# Side-chain swaps in a minibinder against RlpA

The target is the bacterial endolytic peptidoglycan transglycosylase RlpA.

Target sequence: MSHMRIYWLFAALALLSACSLQPSGTDSSISGQASWYGAYHHGKKTANGERFNQNALTAAHRTLAFGSKVKVTNTLNNKSVTVRINDRGPYSKGRIIDLSRAAAKKIDMINSGVVPVRIQVLR

Starting binder sequence: QEYMSEEAVKFQGEKFYDTYKDELSNDEIADKFIEFLKEEQGEERAKELVEKLDDGSGEFFKKVKERIQ

The predicted pose of the binder on its target:
Amino acid sequence: MSHMRIYWLFAALALLSACSLQPSGTDSSISGQASWYGAYHHGKKTANGERFNQNALTAAHRTLAFGSKVKVTNTLNNKSVTVRINDRGPYSKGRIIDLSRAAAKKIDMINSGVVPVRIQVLR
Amino acid sequence: QEYMSEEAVKFQGEKFYDTYKDELSNDEIADKFIEFLKEEQGEERAKELVEKLDDGSGEFFKKVKERIQ
Repeated sequence: MSHMRIYWLFAALALLSACSLQPSGTDSSISGQASWYGAYHHGKKTANGERFNQNALTAAHRTLAFGSKVKVTNTLNNKSVTVRINDRGPYSKGRIIDLSRAAAKKIDMINSGVVPVRIQVLR
Repeated sequence: QEYMSEEAVKFQGEKFYDTYKDELSNDEIADKFIEFLKEEQGEERAKELVEKLDDGSGEFFKKVKERIQ
């Protein structure tokens, strides 16, 4: 009798942990390709009107609101970086986000240039 | 430590072209892209990366190959 009650308490704890680890209702992560801004955008204003800073953790996305915080995971190495959306694009087939150089460096994609990612809005 | 992949080089070059094609000549854009590659990879690696681009990479990259010489 008492051993059965202890067993259920441990099972309930495990279920609570799984629930807190599964943001399934908000896990609307989107898969696609990411690329990164080189110096070609240097000195230009982004779509939200700020000046592009390759050392800031920012990114371009087609439709997400400016100021959105987005976790970007490189699925080749499972490294992640959180960026703020401050620009529009990319408009090429298959690409869903363009990262600043600093963000790309944090997930080790500078040399590969284009990598598969998952993105998740954190707001 | 690692060289940029051919795909990375092509992608960055295409972005340089698309960004400046309405403002600068192709020669000027190629020179900007070459400077970028040299900053990212160093002069020797930049030349090696550009030389590895195949002949089907397009007219802009042909000009990059000419000018990095």

All structures and binding outcomes described here are computed, not measured.

## The first helix and nearby positions

What does K15R do, given that the binder's Lys15, in the first helix, rests on target Tyr40 near the like charge of target Arg95?

Predicted affinity stays about the same, so the starting binder remains the best design so far. Arg15 still lies against target Tyr40, hydrogen-bonds to it and forms a salt bridge with target Asp98. Losses elsewhere may offset this: binder Gln12 gives up its hydrogen bond to the target's Gly38 backbone, and binder Thr19 leaves target Lys44.

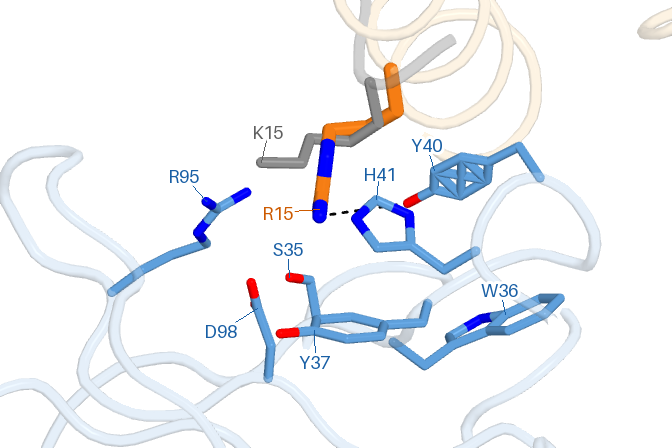
K15R near target Tyr40, Arg95 and Asp98, with the old side chain in gray, the new one in orange and target residues in blue. Dashes in these pictures mark polar contacts in a single prediction; only those that persist from model to model count as bonds in the text.

How does F11H/Q41L fare, when binder Phe11 lies against target Ser35, Arg95 and Val114, and binder Gln41, in the second helix, hydrogen-bonds to target Asn111?

The pair is predicted to weaken binding and is dropped. The variant cannot be placed reliably on the target. Histidine is more polar than phenylalanine, and a leucine side chain cannot hydrogen-bond, so either swap could be responsible.

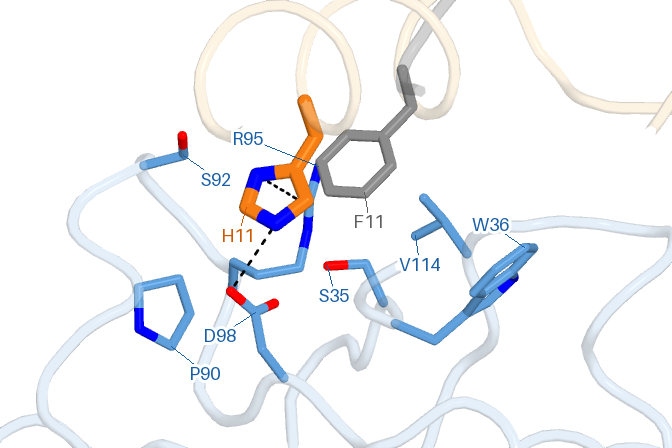
F11H beside target Ser35, Arg95 and Val114.

What comes of A8I, where the binder's Ala8 only grazes target Asn111, Ser112 and Gly113?

This swap is expected to reduce affinity, and alanine stays. No dependable structure emerges, but a branched side chain may be too bulky where the first helix passes this target loop.

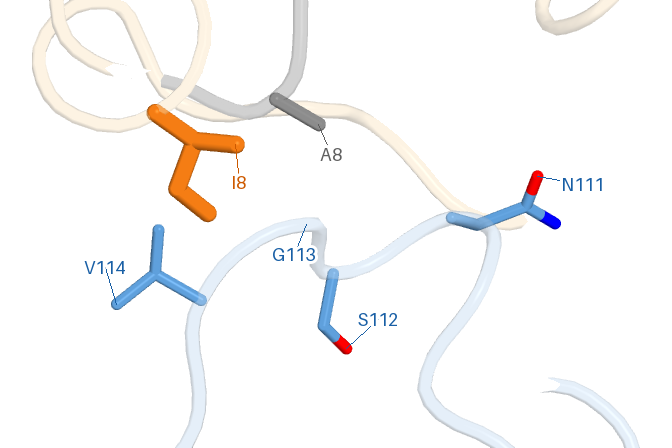
A8I next to the target loop from Asn111 to Val114.

## The N-terminal loop and the two helices

Binder Met4, in the N-terminal loop, touches target Asn111, while binder Tyr20, in the first helix, lies against target Tyr40 and Lys44 and hydrogen-bonds to the Tyr40 backbone. What happens with M4D/Y20L?

Weaker binding is predicted, and neither swap is kept. The new contacts are uncertain. Leucine lacks tyrosine's ring and hydroxyl, and aspartate replaces a flexible nonpolar chain with a short charged one; either change might matter.

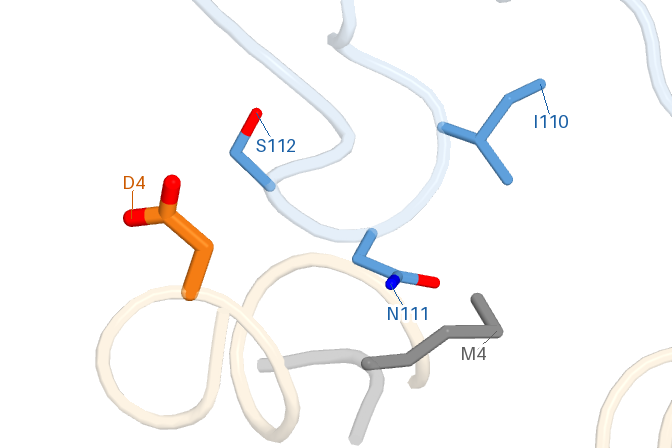
M4D, laid onto the earlier design's pose, near target Ile110, Asn111 and Ser112.

What if M4H/Y20D replaces the same two residues, which face target Asn111 and target Tyr40 and Lys44, respectively?

This step is also expected to reduce affinity and is set aside, with no trustworthy model of the complex. The two pairs suggest that binder Met4, Tyr20 or both contribute, but neither position is changed alone.

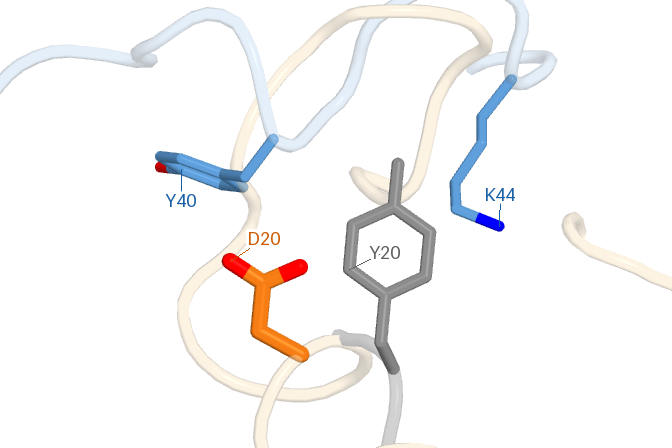
Y20D, laid onto the earlier design's pose, beside target Tyr40 and Lys44.

In the second helix, binder Phe36 packs against target Trp36, and binder Glu40 forms a salt bridge with target Arg101. What is the effect of F36L/E40F?

Together the swaps are predicted to weaken binding, so the starting design stands. How the variant sits is unclear. The cost plausibly comes from removing the charge that pairs with the arginine, the ring that meets the tryptophan, or both.

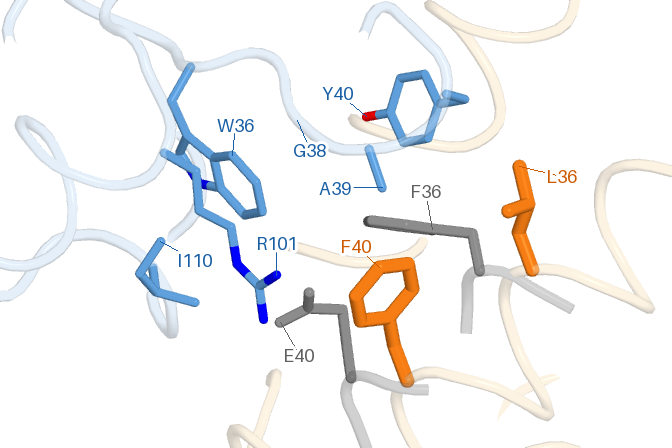
F36L/E40F with target Trp36, Tyr40 and Arg101.

What does Q12S change, given that binder Gln12 reaches from the first helix to touch target Trp36 and hydrogen-bond to the backbone of target Trp36 and Gly38?

Affinity is expected to fall, and glutamine is retained. There is no reliable pose to inspect, but serine is probably too short to reach the backbone groups that the glutamine amide engages.

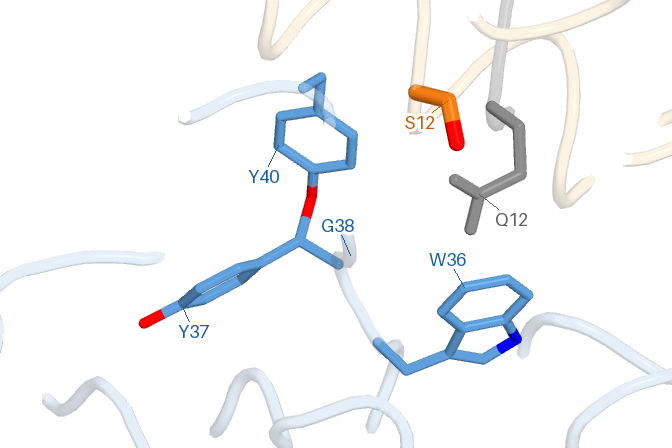
Q12S facing target Trp36, Tyr37, Gly38 and Tyr40.

Binder Ser5, in the N-terminal loop, makes a backbone-to-backbone hydrogen bond with target Asn111 and also bonds to the backbone of target Ser112. How does S5D fare?

It is predicted to weaken binding and is not carried forward. Its contacts cannot be assigned with confidence. Unlike serine's hydroxyl, a carboxylate cannot donate a hydrogen bond, and its charge may sit poorly beside backbone carbonyls.

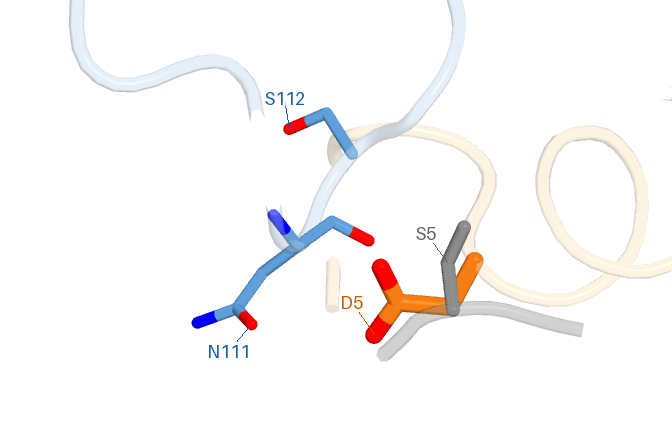
S5D beside target Asn111 and Ser112.

## The loop glutamates

What follows from E2F/E23R, when binder Glu2 hydrogen-bonds through its backbone to target Asn111 and binder Glu23 forms a salt bridge with target Lys44?

The combination is expected to reduce affinity and is discarded. Its placement is unresolved. Arginine would turn an attraction to the target's lysine into a repulsion, a plausible cause, although the phenylalanine may contribute too.

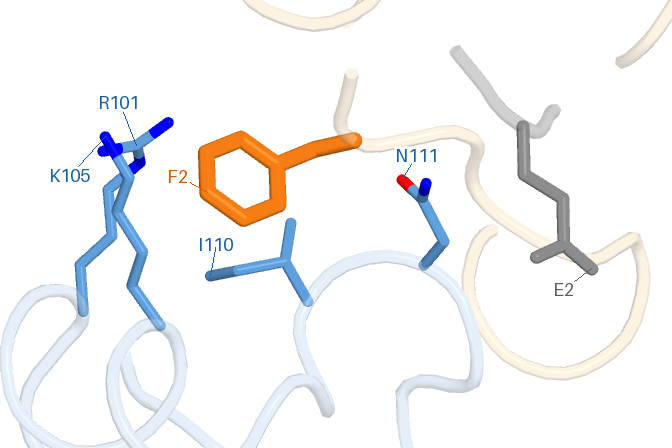
E2F, laid onto the earlier design's pose, near target Arg101, Lys105, Ile110 and Asn111.

And what of E2A/E23Q, which puts neutral residues in place of the same glutamates beside target Asn111 and Lys44?

Binding is again predicted to weaken, leaving the best design so far unchanged. This variant also lacks a dependable pose. Both pairs remove negative charge, so losing the attraction to target Lys44 could explain both, though an effect at binder position 2 cannot be excluded.

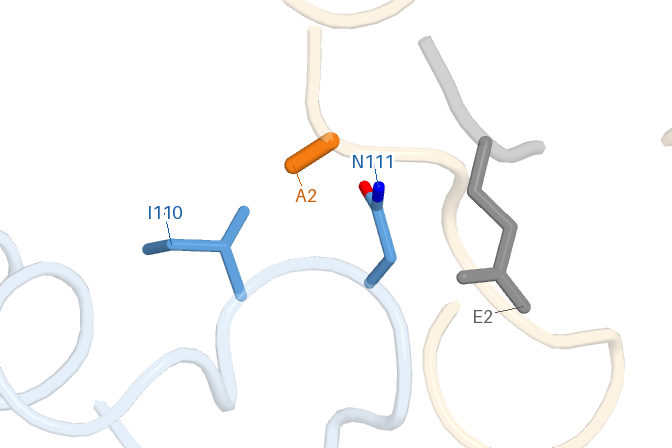
E2A, laid onto the earlier design's pose, beside target Ile110 and Asn111.

## The helix face toward target Tyr40 and Val114

What does F16V do in the middle of the first helix, where binder Phe16 rests on target Ala39 and Tyr40?

It is expected to enhance affinity greatly, and this variant becomes the best design so far. Val16 keeps the contact with target Tyr40 but not Ala39. Binder Gln12 now packs against that tyrosine and hydrogen-bonds to it, binder Thr19 loses touch with it, and binder Lys15 reaches target Tyr37. The smaller side chain may let its neighbors settle more closely onto the target.

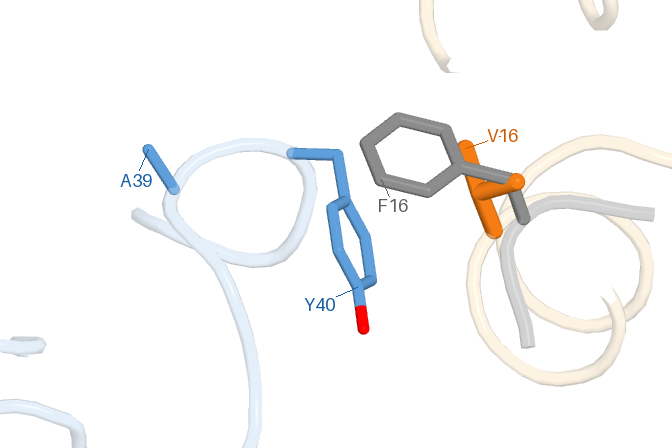
F16V against target Ala39 and Tyr40.

With Val16 in place, binder Ala8 sits against target Gly113. What happens with A8H?

A large loss of affinity is predicted, so alanine stays. The complex can no longer be modelled with confidence. As with isoleucine earlier, the likely trouble is a lack of room between the binder's helix and the target's loop.

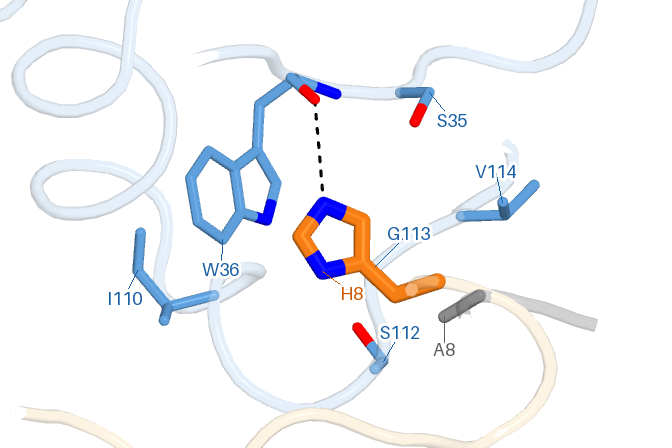
A8H among target Trp36, Ser112, Gly113 and Val114.

How does V16W compare, replacing the binder valine that touches target Tyr40?

The swap is predicted to weaken binding, and valine is kept. Trp16 contacts target Ala39 and Tyr40, as phenylalanine does in the starting design. The backbones of binder Tyr3 and Met4 gain hydrogen bonds to target Asn111, but binder Gln12 loses its hold on target Tyr40, and binder Ser5 its bond to target Ser112. A large ring here seems to keep the glutamine and tyrosine apart.

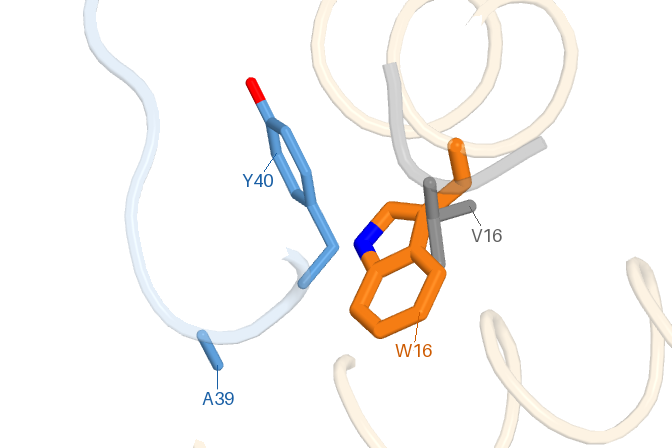
V16W against target Ala39 and Tyr40.

Binder Gln1, at the start of the chain, has no lasting contact with the target, while binder Phe11 now lies on target Arg95 and Val114. What does Q1L/F11I bring?

This step is predicted to strengthen binding greatly, and both swaps join Val16 in the best design so far. Leu1 likewise has no steady partner, and Ile11 touches only target Val114. Binder Lys15 gains a hydrogen bond to target Ser35 and contact with target Trp36. Binder Glu40 trades packing against target Trp36 for packing against Arg101, and binder Gln41 loses its bond to target Asn111. Isoleucine may fit this surface better than a ring does, but the step does not separate the two swaps.

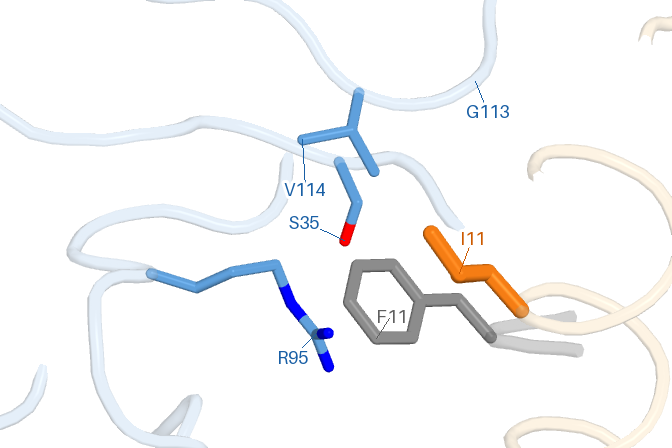
F11I near target Ser35, Arg95, Gly113 and Val114.

What about V16T, which trades a methyl group for a hydroxyl where binder Val16 meets target Tyr40?

Little change in affinity is expected, and valine remains. Thr16 touches the same tyrosine, while binder Glu40 stops packing against target Arg101. Threonine and valine have similar shapes, which suggests that compactness matters more here than a wholly nonpolar surface.

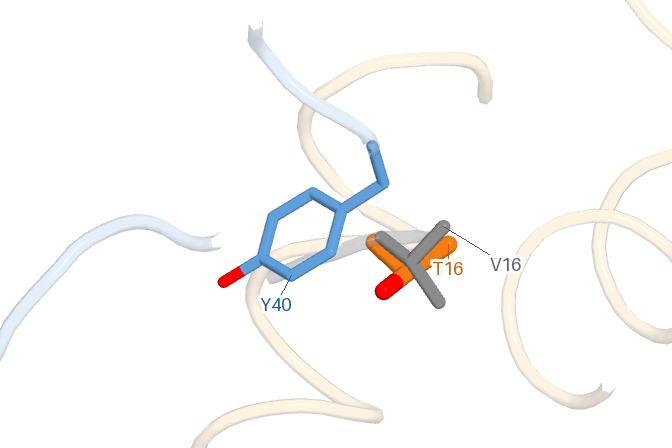
V16T beside target Tyr40.

What happens when I11F/V16F restores phenylalanine in place of binder Ile11, on target Val114, and binder Val16, on target Tyr40?

The pair is expected to reduce affinity sharply and is rejected. No reliable placement is found. This variant differs from the starting binder only by Leu1, so that leucine appears unable to sustain the gains without the smaller helix residues.

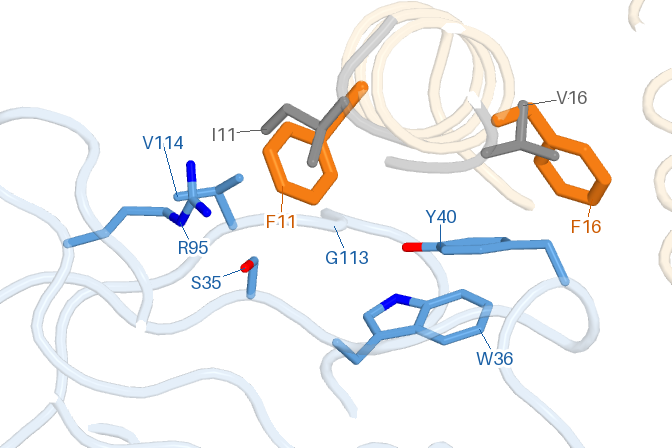
I11F/V16F with target Ser35, Tyr40, Arg95 and Val114.

Binder Gln12 lies against target Trp36 and Tyr40, hydrogen-bonding to the tyrosine and to the tryptophan's backbone, while binder Glu39, in the second helix, just brushes target Ala39. How does Q12W/E39L fare?

Much weaker binding is predicted, and neither swap is adopted. Trp12 covers target Trp36, Gly38 and Tyr40 without those hydrogen bonds, and Leu39 finds no steady partner. The binder's N-terminal loop gains contacts, but its Glu7, Lys15 and Thr19 lose interactions with target Val114, Trp36 and His41, respectively. Losing the glutamine amide is a likely cause, consistent with Q12S, although E39L may share the blame.

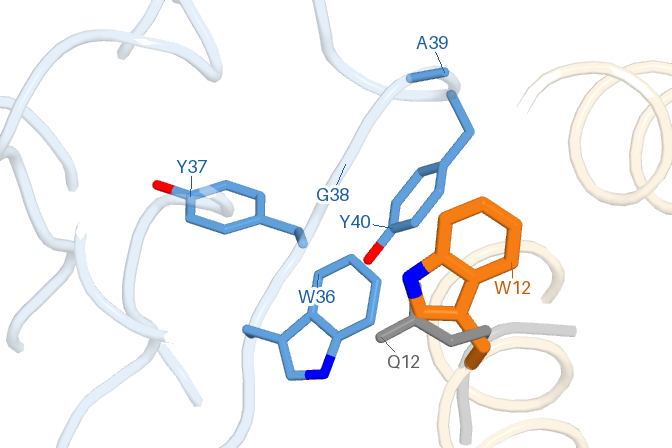
Q12W facing target Trp36, Gly38 and Tyr40.

## The interface as a whole

The best design overall carries Q1L/F11I/F16V. It is predicted to bind far more strongly than the starting binder, and its interface is modelled with confidence.

Final binder sequence: LEYMSEEAVKIQGEKVYDTYKDELSNDEIADKFIEFLKEEQGEERAKELVEKLDDGSGEFFKKVKERIQ

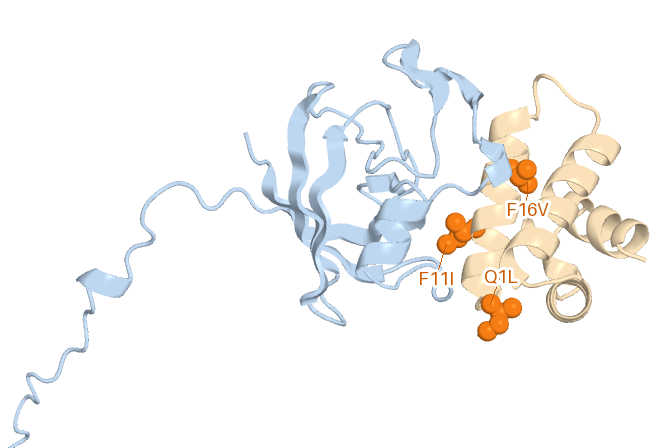
The whole final complex, with the target in pale blue, the binder in pale orange and the side chains changed by Q1L/F11I/F16V as orange spheres.

What does this target want from a binder?

The predictions favor a first helix with compact side chains facing the target: alanine at binder position 8 by target Gly113, and valine or threonine at 16 against target Tyr40. Isoleucine at 11, against target Val114, is also favored, though it is tested only together with Q1L.

Longer polar side chains supply hydrogen bonds and charge pairs. In the final model, binder Gln12 bonds to target Tyr40 and the Trp36 backbone, and binder Lys15 engages target Ser35 and Asp98; arginine does about as well there in the starting design. Binder Thr19 and Tyr20 cover target Tyr40, His41 and Lys44 between them. Beyond this helix, the favored design keeps Ser5 against the backbone of target Asn111 and Ser112, an aromatic Phe36 on target Trp36, and acidic Glu23 and Glu40 opposite target Lys44 and Arg101. Support for binder positions 20, 23, 36 and 40 rests on modelled contacts and paired swaps, and position 19 is never varied.

The predictions argue against bulk at binder position 8, large aromatic rings at 16, aspartate at 5 and replacing Gln12, and more tentatively against removing the acidic partners of the target's Lys44 and Arg101.